# Side-chain swaps in a minibinder against S-adenosylmethionine decarboxylase

The target was S-adenosylmethionine decarboxylase from Chloroflexota.

Target sequence: MLVHLMLELYNIDRGILENEPLLRRVLTEYPDRVGMEKVSPVHLYDIETSNPLDAGMSGFVVIAQSHISLHAWPEYGEVDIDICSCKEFSQEDAIAYAKEIFQTDDVESHFVVRATRSLRPDEPDPARLEAALAARRKKATEVR

Starting binder sequence: GRQYFSVEEQKEYAKKQARKFIKANGLSEKKLQKVLNLIDNSKKKRGTLTLRAKKGSLIATYR

Modelled complex:
Amino acid sequence: MLVHLMLELYNIDRGILENEPLLRRVLTEYPDRVGMEKVSPVHLYDIETSNPLDAGMSGFVVIAQSHISLHAWPEYGEVDIDICSCKEFSQEDAIAYAKEIFQTDDVESHFVVRATRSLRPDEPDPARLEAALAARRKKATEVR
Amino acid sequence: GRQYFSVEEQKEYAKKQARKFIKANGLSEKKLQKVLNLIDNSKKKRGTLTLRAKKGSLIATYR
Repeated sequence: MLVHLMLELYNIDRGILENEPLLRRVLTEYPDRVGMEKVSPVHLYDIETSNPLDAGMSGFVVIAQSHISLHAWPEYGEVDIDICSCKEFSQEDAIAYAKEIFQTDDVESHFVVRATRSLRPDEPDPARLEAALAARRKKATEVR
Repeated sequence: GRQYFSVEEQKEYAKKQARKFIKANGLSEKKLQKVLNLIDNSKKKRGTLTLRAKKGSLIATYR
């Protein structure tokens, strides 16, 4: 099952949304806060566009279960947060963390539990599993 | 990885997530029961649950 928690937080002080170290800390800490393993560096970008009202920082981090992203909009006092995962997590902790960091109670939550059409295999084919593991080991060796 | 569920397990998982969402957003038990009934009464075999919360209101679909 794949789940998406999408948060929009409003009425955030501009100084918070322009604080690059704080936004980087959010992407660094959020995986641990929701019980997920970070597997990439944090990517955070200061986005310059022809429309200054769209200016702000956007970033993401890859987790073992998918990703976490944020988009900060200082001109609107808004941050948009996406948590996509194939592993369940505490929505309460995720929302509480965001409210604490962004110093607001003005949150809208969207949550999607995606249906899958894939049938559950009773047991994986041992030969297929072993071949996939062997290919993974060979690829890791060849990187050098 | 991705977990694979039977139709029954998928409905039970969706109901589990609905309970978490209702609690996380401070919504009432009455609203939770409406979502649980929406899932249980659905003839959709493999529905997608969508929940939205704003200021005590809830919008839910299972399609």

No binding measurements were used here; every structure and outcome is a computed prediction.

## Arg52Phe

Arg52, on the binder's strand, formed a salt bridge with target Glu108 and lay against His110. With phenylalanine there, the variant came out level in the prediction with the template (the best design so far, here the starting one) and was not kept. The ring rested on both target residues, so packing may have compensated for the lost charge pair.

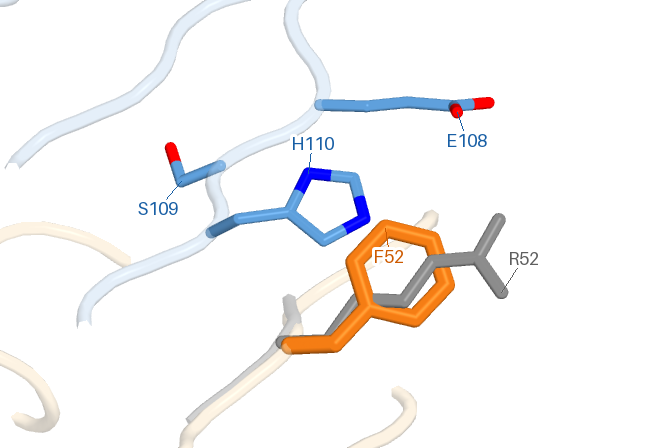
Arg52Phe, with the old side chain in gray, the new one in orange, and target Glu108, Ser109 and His110 in blue. The close-ups each come from a single predicted structure, whose polar contacts are dashed; the discussion ignores those that don't recur across predictions.

## Glu9Lys

Glu9, in the binder's first helix, had no persistent target contact. Reversing its charge left predicted affinity essentially unchanged, and the template stood. The variant could not be placed reliably on the target, so contacts offered no explanation.

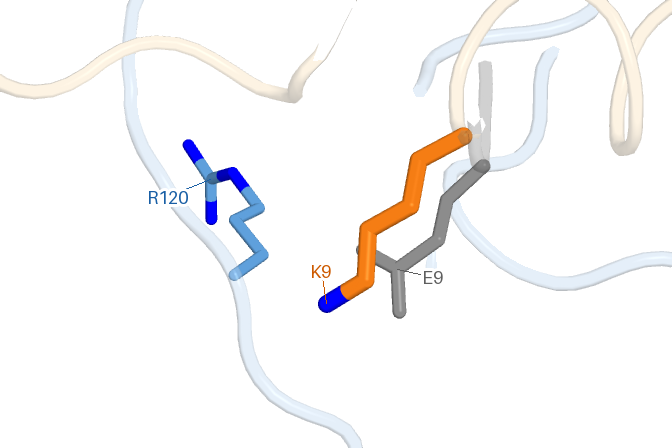
Glu9Lys, shown with target Arg120.

## Tyr13Leu + Phe21Leu + Leu49Trp

In the binder's helix, Tyr13 touched target Met1, Val3 and Val113, and Phe21 touched target Gln91, Ser109 and Phe111. Binder strand residue Leu49 met target Val113 through both backbone and side chain. The variant came out behind in the prediction and was dropped. Its binding geometry was uncertain. Smaller helix side chains may have left gaps, or tryptophan may have crowded the strand.

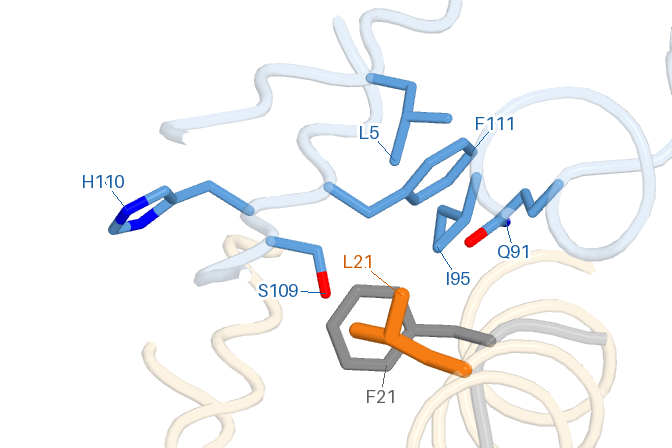
Phe21Leu among target residues including Gln91, Ile95, Ser109 and Phe111.

## Phe5Trp + Gln17Asn

Binder loop residue Phe5 leaned on target Met1, while binder helix residue Gln17 hydrogen-bonded to target Glu88 and touched Phe111 and Val113. The swaps were expected to leave affinity about the same and were not adopted. Asn17 preserved the glutamine's contacts. Trp5 still met target Met1, reached Leu119 and hydrogen-bonded to the backbones of Arg117 and Ser118. These extra loop contacts brought no evident net benefit.

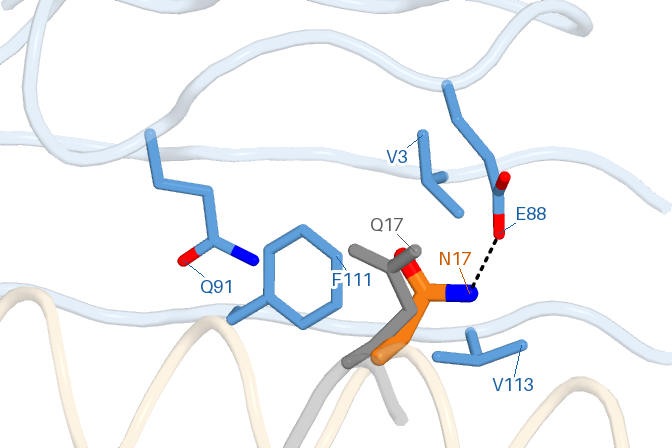
Gln17Asn with target Val3, Glu88, Gln91, Phe111 and Val113.

## Tyr13Trp

Binder Tyr13 sat on the nonpolar patch formed by target Met1, Val3 and Val113. Tryptophan came out ahead in the prediction and entered the template. It covered the same residues, while binder Gln10 and Arg46 gained contacts with target Thr116. The broader ring may have suited the patch better than tyrosine with its polar hydroxyl.

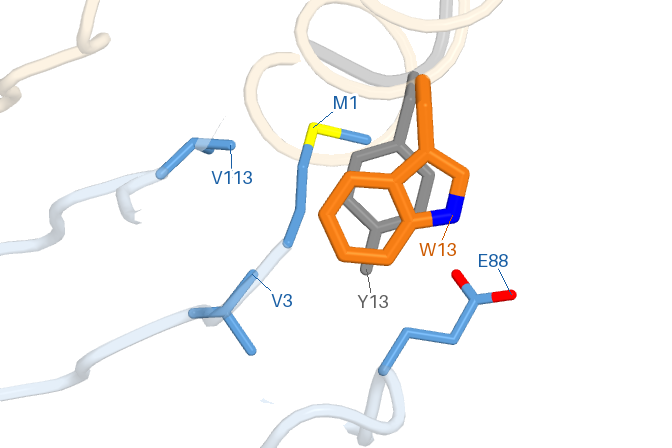
Tyr13Trp beside target Met1, Val3, Glu88 and Val113.

## Trp13Phe + Arg52Phe

Binder Trp13 occupied that patch, and binder Arg52 still contacted target Glu108 and His110. Phenylalanine at both positions was expected to enhance affinity, and both swaps were carried forward. Phe13 retained the patch and added target Glu88, Phe52 lay on target Glu108 and His110, and binder Lys20 gained a hydrogen bond to the backbone of target Phe89. Because Arg52Phe alone had been neutral, Phe13 was the likelier contributor, perhaps because a wholly nonpolar ring mattered more than size.

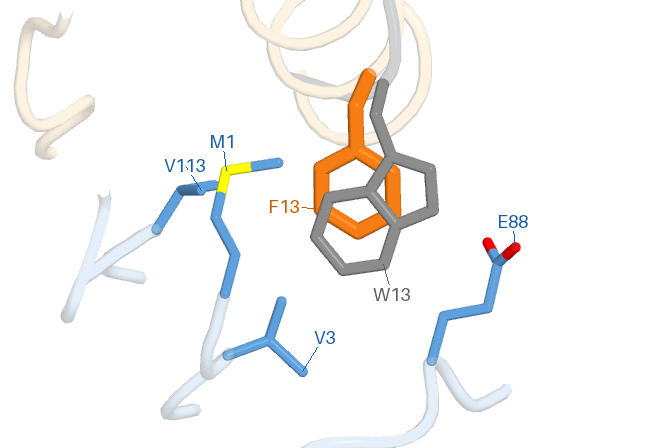
Trp13Phe with target Met1, Val3, Glu88 and Val113.

## Ser6Thr + Lys20Asn + Arg46Thr

In the binder's loops, Ser6 had no lasting partner and Arg46 touched target Thr116, also bonding to it through the backbone. Binder helix residue Lys20 paired with target Glu88 and the Phe89 backbone. This variant came out ahead in the prediction and became the template.

Thr6 met target Arg120 and Asp122, Thr46 nestled against target Thr116, Arg117 and Leu119, and Asn20 only grazed the target. Binder Phe5 gained a backbone hydrogen bond and Glu9 a salt bridge, both with target Arg120, while binder Val7 reached target Leu119. Closer engagement of this target loop probably outweighed the lost lysine contacts, though no single swap could be credited.

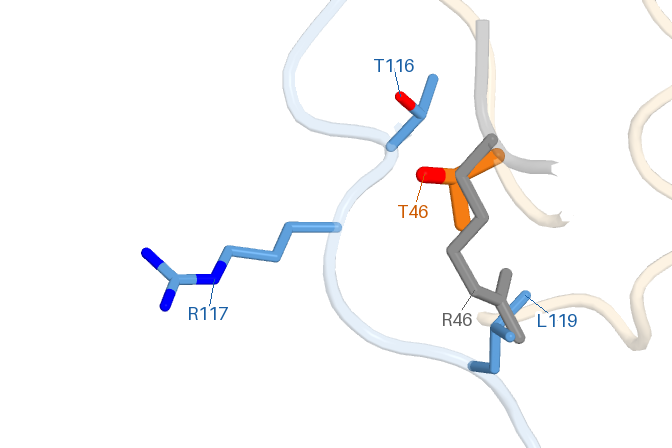
Arg46Thr beside target Thr116, Arg117 and Leu119.

## Thr6Ser + Thr46Glu + Phe52Lys

Binder Thr6 and Thr46 lay along the target loop between Thr116 and Asp122, and binder Phe52 covered target Glu108 and His110. Together the swaps were expected to reduce affinity, so none was retained. Ser6 merely brushed the loop, Glu46 hydrogen-bonded to the backbone of target Ser118, and Lys52 touched only target His110. Binder Gln3 and Phe5 lost backbone bonds to the target, suggesting that the binder's N-terminal segment had loosened.

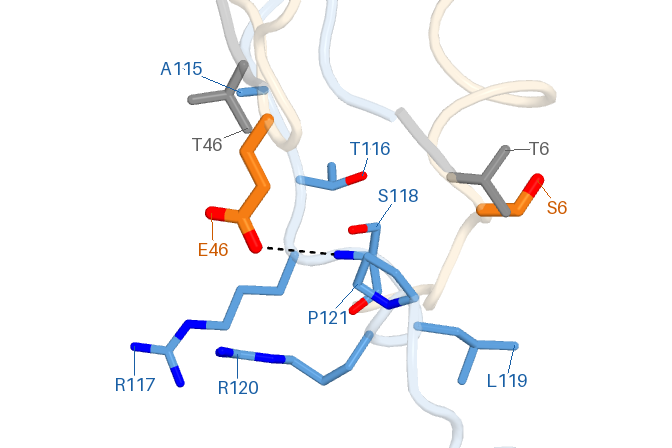
Thr46Glu and Thr6Ser along target residues Ala115 to Pro121.

## Thr48Val

Thr48, on the binder's strand, made only glancing contact with target Val112, Val113 and Thr116. The valine variant came out ahead in the prediction and replaced the template. Val48 skimmed the same residues plus target Arg114, and binder Gln10 lost contact with target Leu119. The contacts did not explain the gain, although a nonpolar, strand-favoring residue plausibly suited the nearby valines.

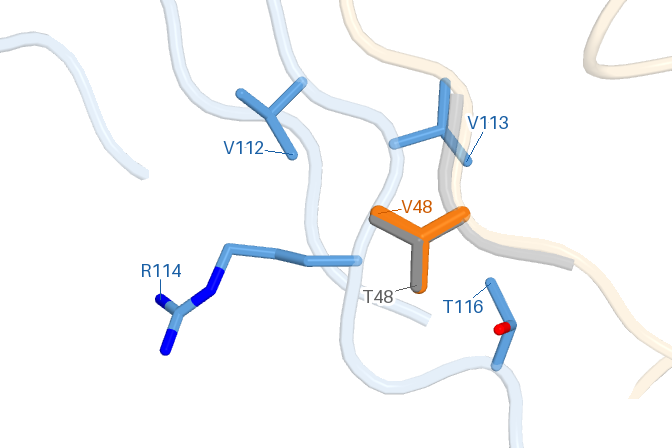
Thr48Val near target Val112, Val113, Arg114 and Thr116.

## Ala24Asp + Thr46Arg + Leu49Val

Binder helix residue Ala24 sat against target Gln91 and Glu92, binder Thr46 against the target loop, and binder Leu49 against target Val113. The combination came out far behind in the prediction and was discarded. No dependable bound arrangement emerged. Repulsion between Asp24 and target Glu92 was one possible cause, inseparable from the other swaps.

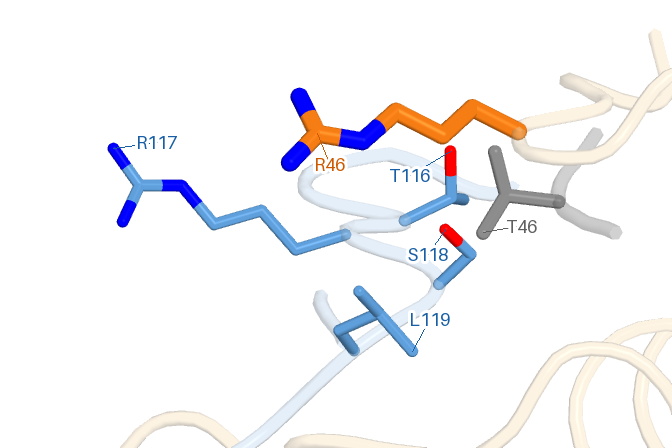
Thr46Arg with target Thr116, Arg117, Ser118 and Leu119.

## Tyr4Arg

Tyr4, in the binder's N-terminal loop, rested on target Ser118 and Arg120 and bonded to the latter through its backbone. Arginine was expected to reduce affinity and was not kept. It touched target Leu119 and Arg117, bringing like charges together, while binder Phe5, Val7 and Thr46 lost contacts with the target loop. Repulsion, loss of the ring, or both may have unsettled this region.

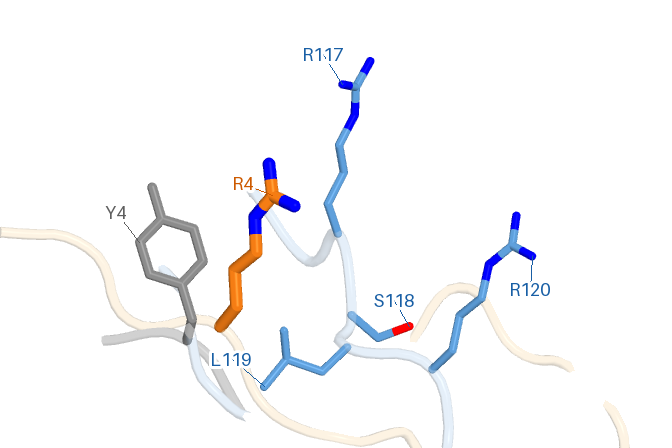
Tyr4Arg alongside target Arg117, Ser118, Leu119 and Arg120.

## Glu9Ala + Gln10Thr + Leu49Phe

In the binder's helix, Glu9 formed a salt bridge with target Arg120, and Gln10 touched target Met1 and hydrogen-bonded to the Thr116 backbone. Binder Leu49 paired with target Val113. These swaps were expected to reduce affinity sharply, leaving the template in place. The modelled complex was too uncertain to assign contacts. Lost polar interactions or a poorly fitting ring at position 49 could have contributed.

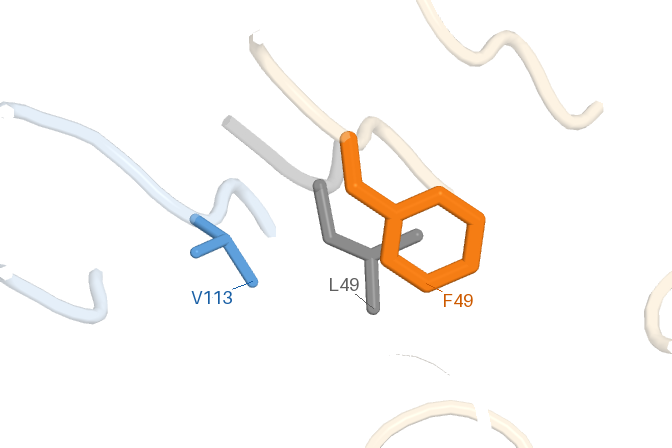
Leu49Phe next to target Val113.

## Val7Phe + Lys45Val

Binder helix residue Val7 pressed against target Leu119, which binder loop residue Lys45 touched only lightly. In the prediction, the variant came out far behind, and it was set aside. Phe7 scarcely reached target Leu119, Val45 had no consistent partner, and binder Tyr4 and Gly47 lost backbone bonds to the target loop. The bulky ring may have fitted poorly, though it was not tested alone.

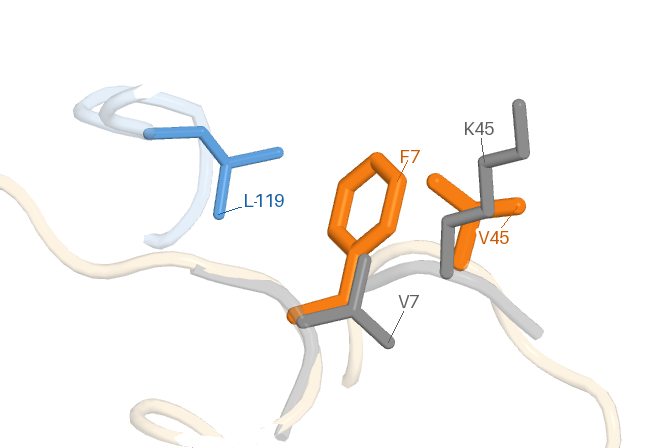
Val7Phe and Lys45Val with target Leu119.

## Leu51Ala

Leu51, on the binder's strand, shared a backbone hydrogen bond with target Phe111. Trimming it to alanine was expected to reduce affinity greatly, and leucine stayed. The variant had no trustworthy placement on the target. Since alanine can form the same backbone bond, the leucine side chain may have supported the binder's fold and held the strand in position.

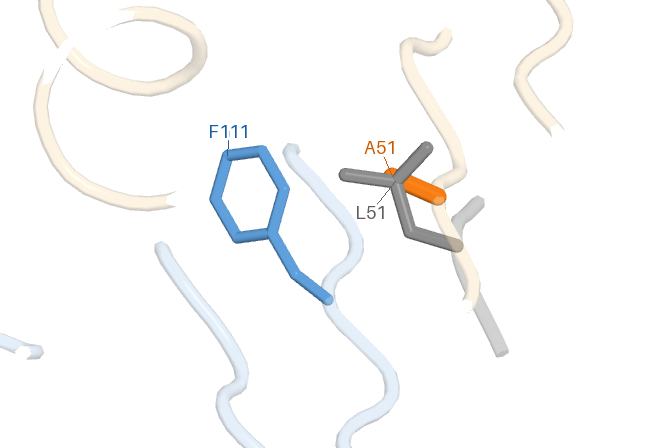
Leu51Ala beside target Phe111.

## Arg2Gln + Phe5Met + Phe13Met

Binder loop residue Arg2 touched target Cys86, binder Phe5 engaged target Met1 and the Arg120 backbone, and binder Phe13 covered target Met1, Val3, Glu88 and Val113. This variant came out far behind in the prediction and was rejected. Gln2 hydrogen-bonded to target Ser118, Met5 shifted to target Thr116, Arg117 and Leu119, and Met13 retained only target Met1. The rearranged N-terminus and thinner cover of the nonpolar patch were both plausible causes.

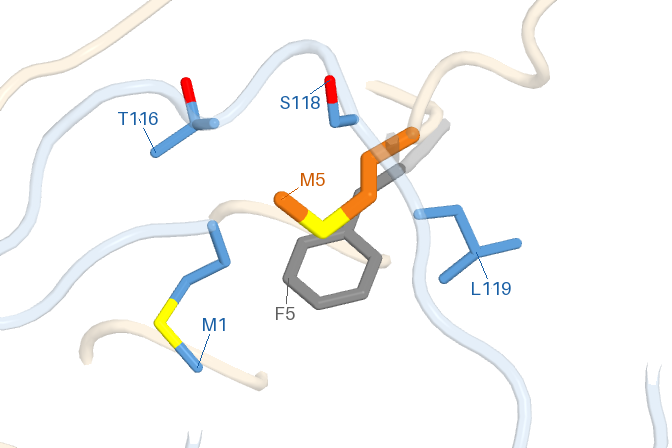
Phe5Met, with the old binder superimposed on the new pose, near target Met1, Thr116, Ser118 and Leu119.

## Gln17Glu

Binder Gln17 hydrogen-bonded to target Glu88 and, through its backbone, Gln91, while lying on Phe111 and Val113. Glutamate was expected to reduce affinity by a wide margin and was not adopted. It kept the packing and a bond to target Gln91 but placed a negative charge beside Glu88; binder Gly47 also lost its bond to target Thr116. Neutral asparagine had been tolerated alongside Phe5Trp, pointing to charge repulsion as the likely cause.

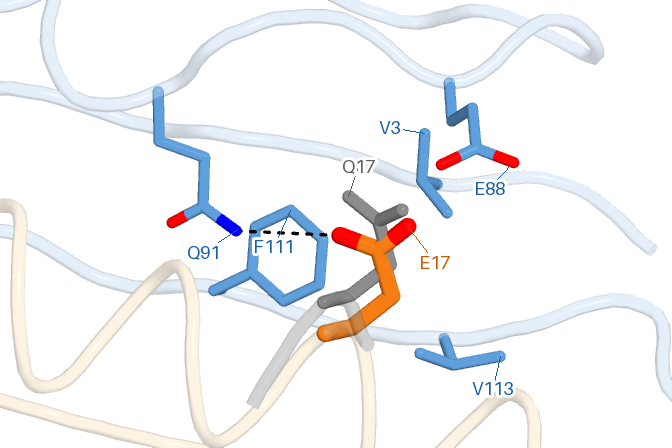
Gln17Glu among target Val3, Glu88, Gln91, Phe111 and Val113.

## Phe5Trp + Glu9Leu

Binder Phe5 contacted target Met1 and the backbone of Arg120, whose side chain paired with binder Glu9. The variant came out behind in the prediction, and the template was retained. Neither new residue held a stable target contact, and binder Gln3 and Tyr4 lost backbone bonds. The missing salt bridge may have mattered, although Glu9Lys had been neutral before that bridge formed; tryptophan could also have fitted this template poorly.

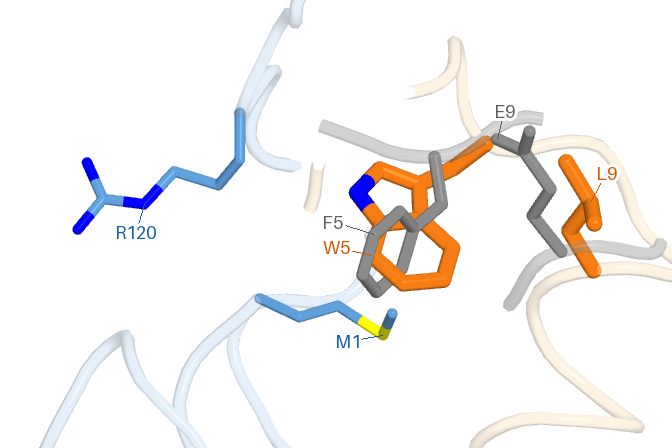
Phe5Trp and Glu9Leu with target Met1 and Arg120.

## Ser6Thr + Tyr13Phe + Lys20Asn + Arg46Thr + Thr48Val + Arg52Phe

The template bearing these accumulated swaps was the best design overall. It came out far ahead of the starting binder in the prediction, with a confidently modelled interface.

Final binder sequence: GRQYFTVEEQKEFAKKQARNFIKANGLSEKKLQKVLNLIDNSKKKTGVLTLFAKKGSLIATYR

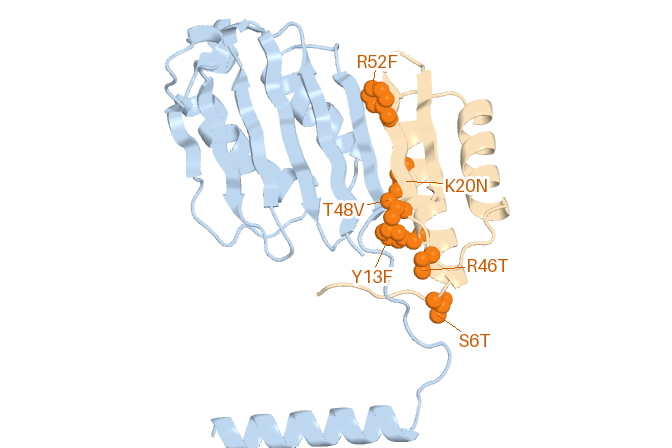
The whole final complex, with the target in pale blue, the binder in pale orange and side chains that differ from the start as orange spheres.

The predictions favored a binder strand whose Leu49, Leu51 and Ala53 backbones paired with target Val113, Phe111 and Ser109. Valine was preferred to threonine at binder position 48, while 52 accepted arginine or phenylalanine. On the binder's helix, the favored arrangement had phenylalanine at 13 over target Met1, Val3 and Val113, a neutral amide at 17 beside target Glu88, and a retained ring at 21 on target Phe111. The target loop from Thr116 to Asp122 was best engaged by the binder's aromatic Tyr4 and Phe5, compact branched Thr6, Val7 and Thr46, and acidic Glu9.

Single swaps argued against a negative charge at binder position 17, arginine at 4 and alanine at 51. The predictions also disfavored aspartate at 24, a bulky ring at 7, leucine or methionine at 13 and each replacement tried at 49, though these were seen only in combination with other swaps.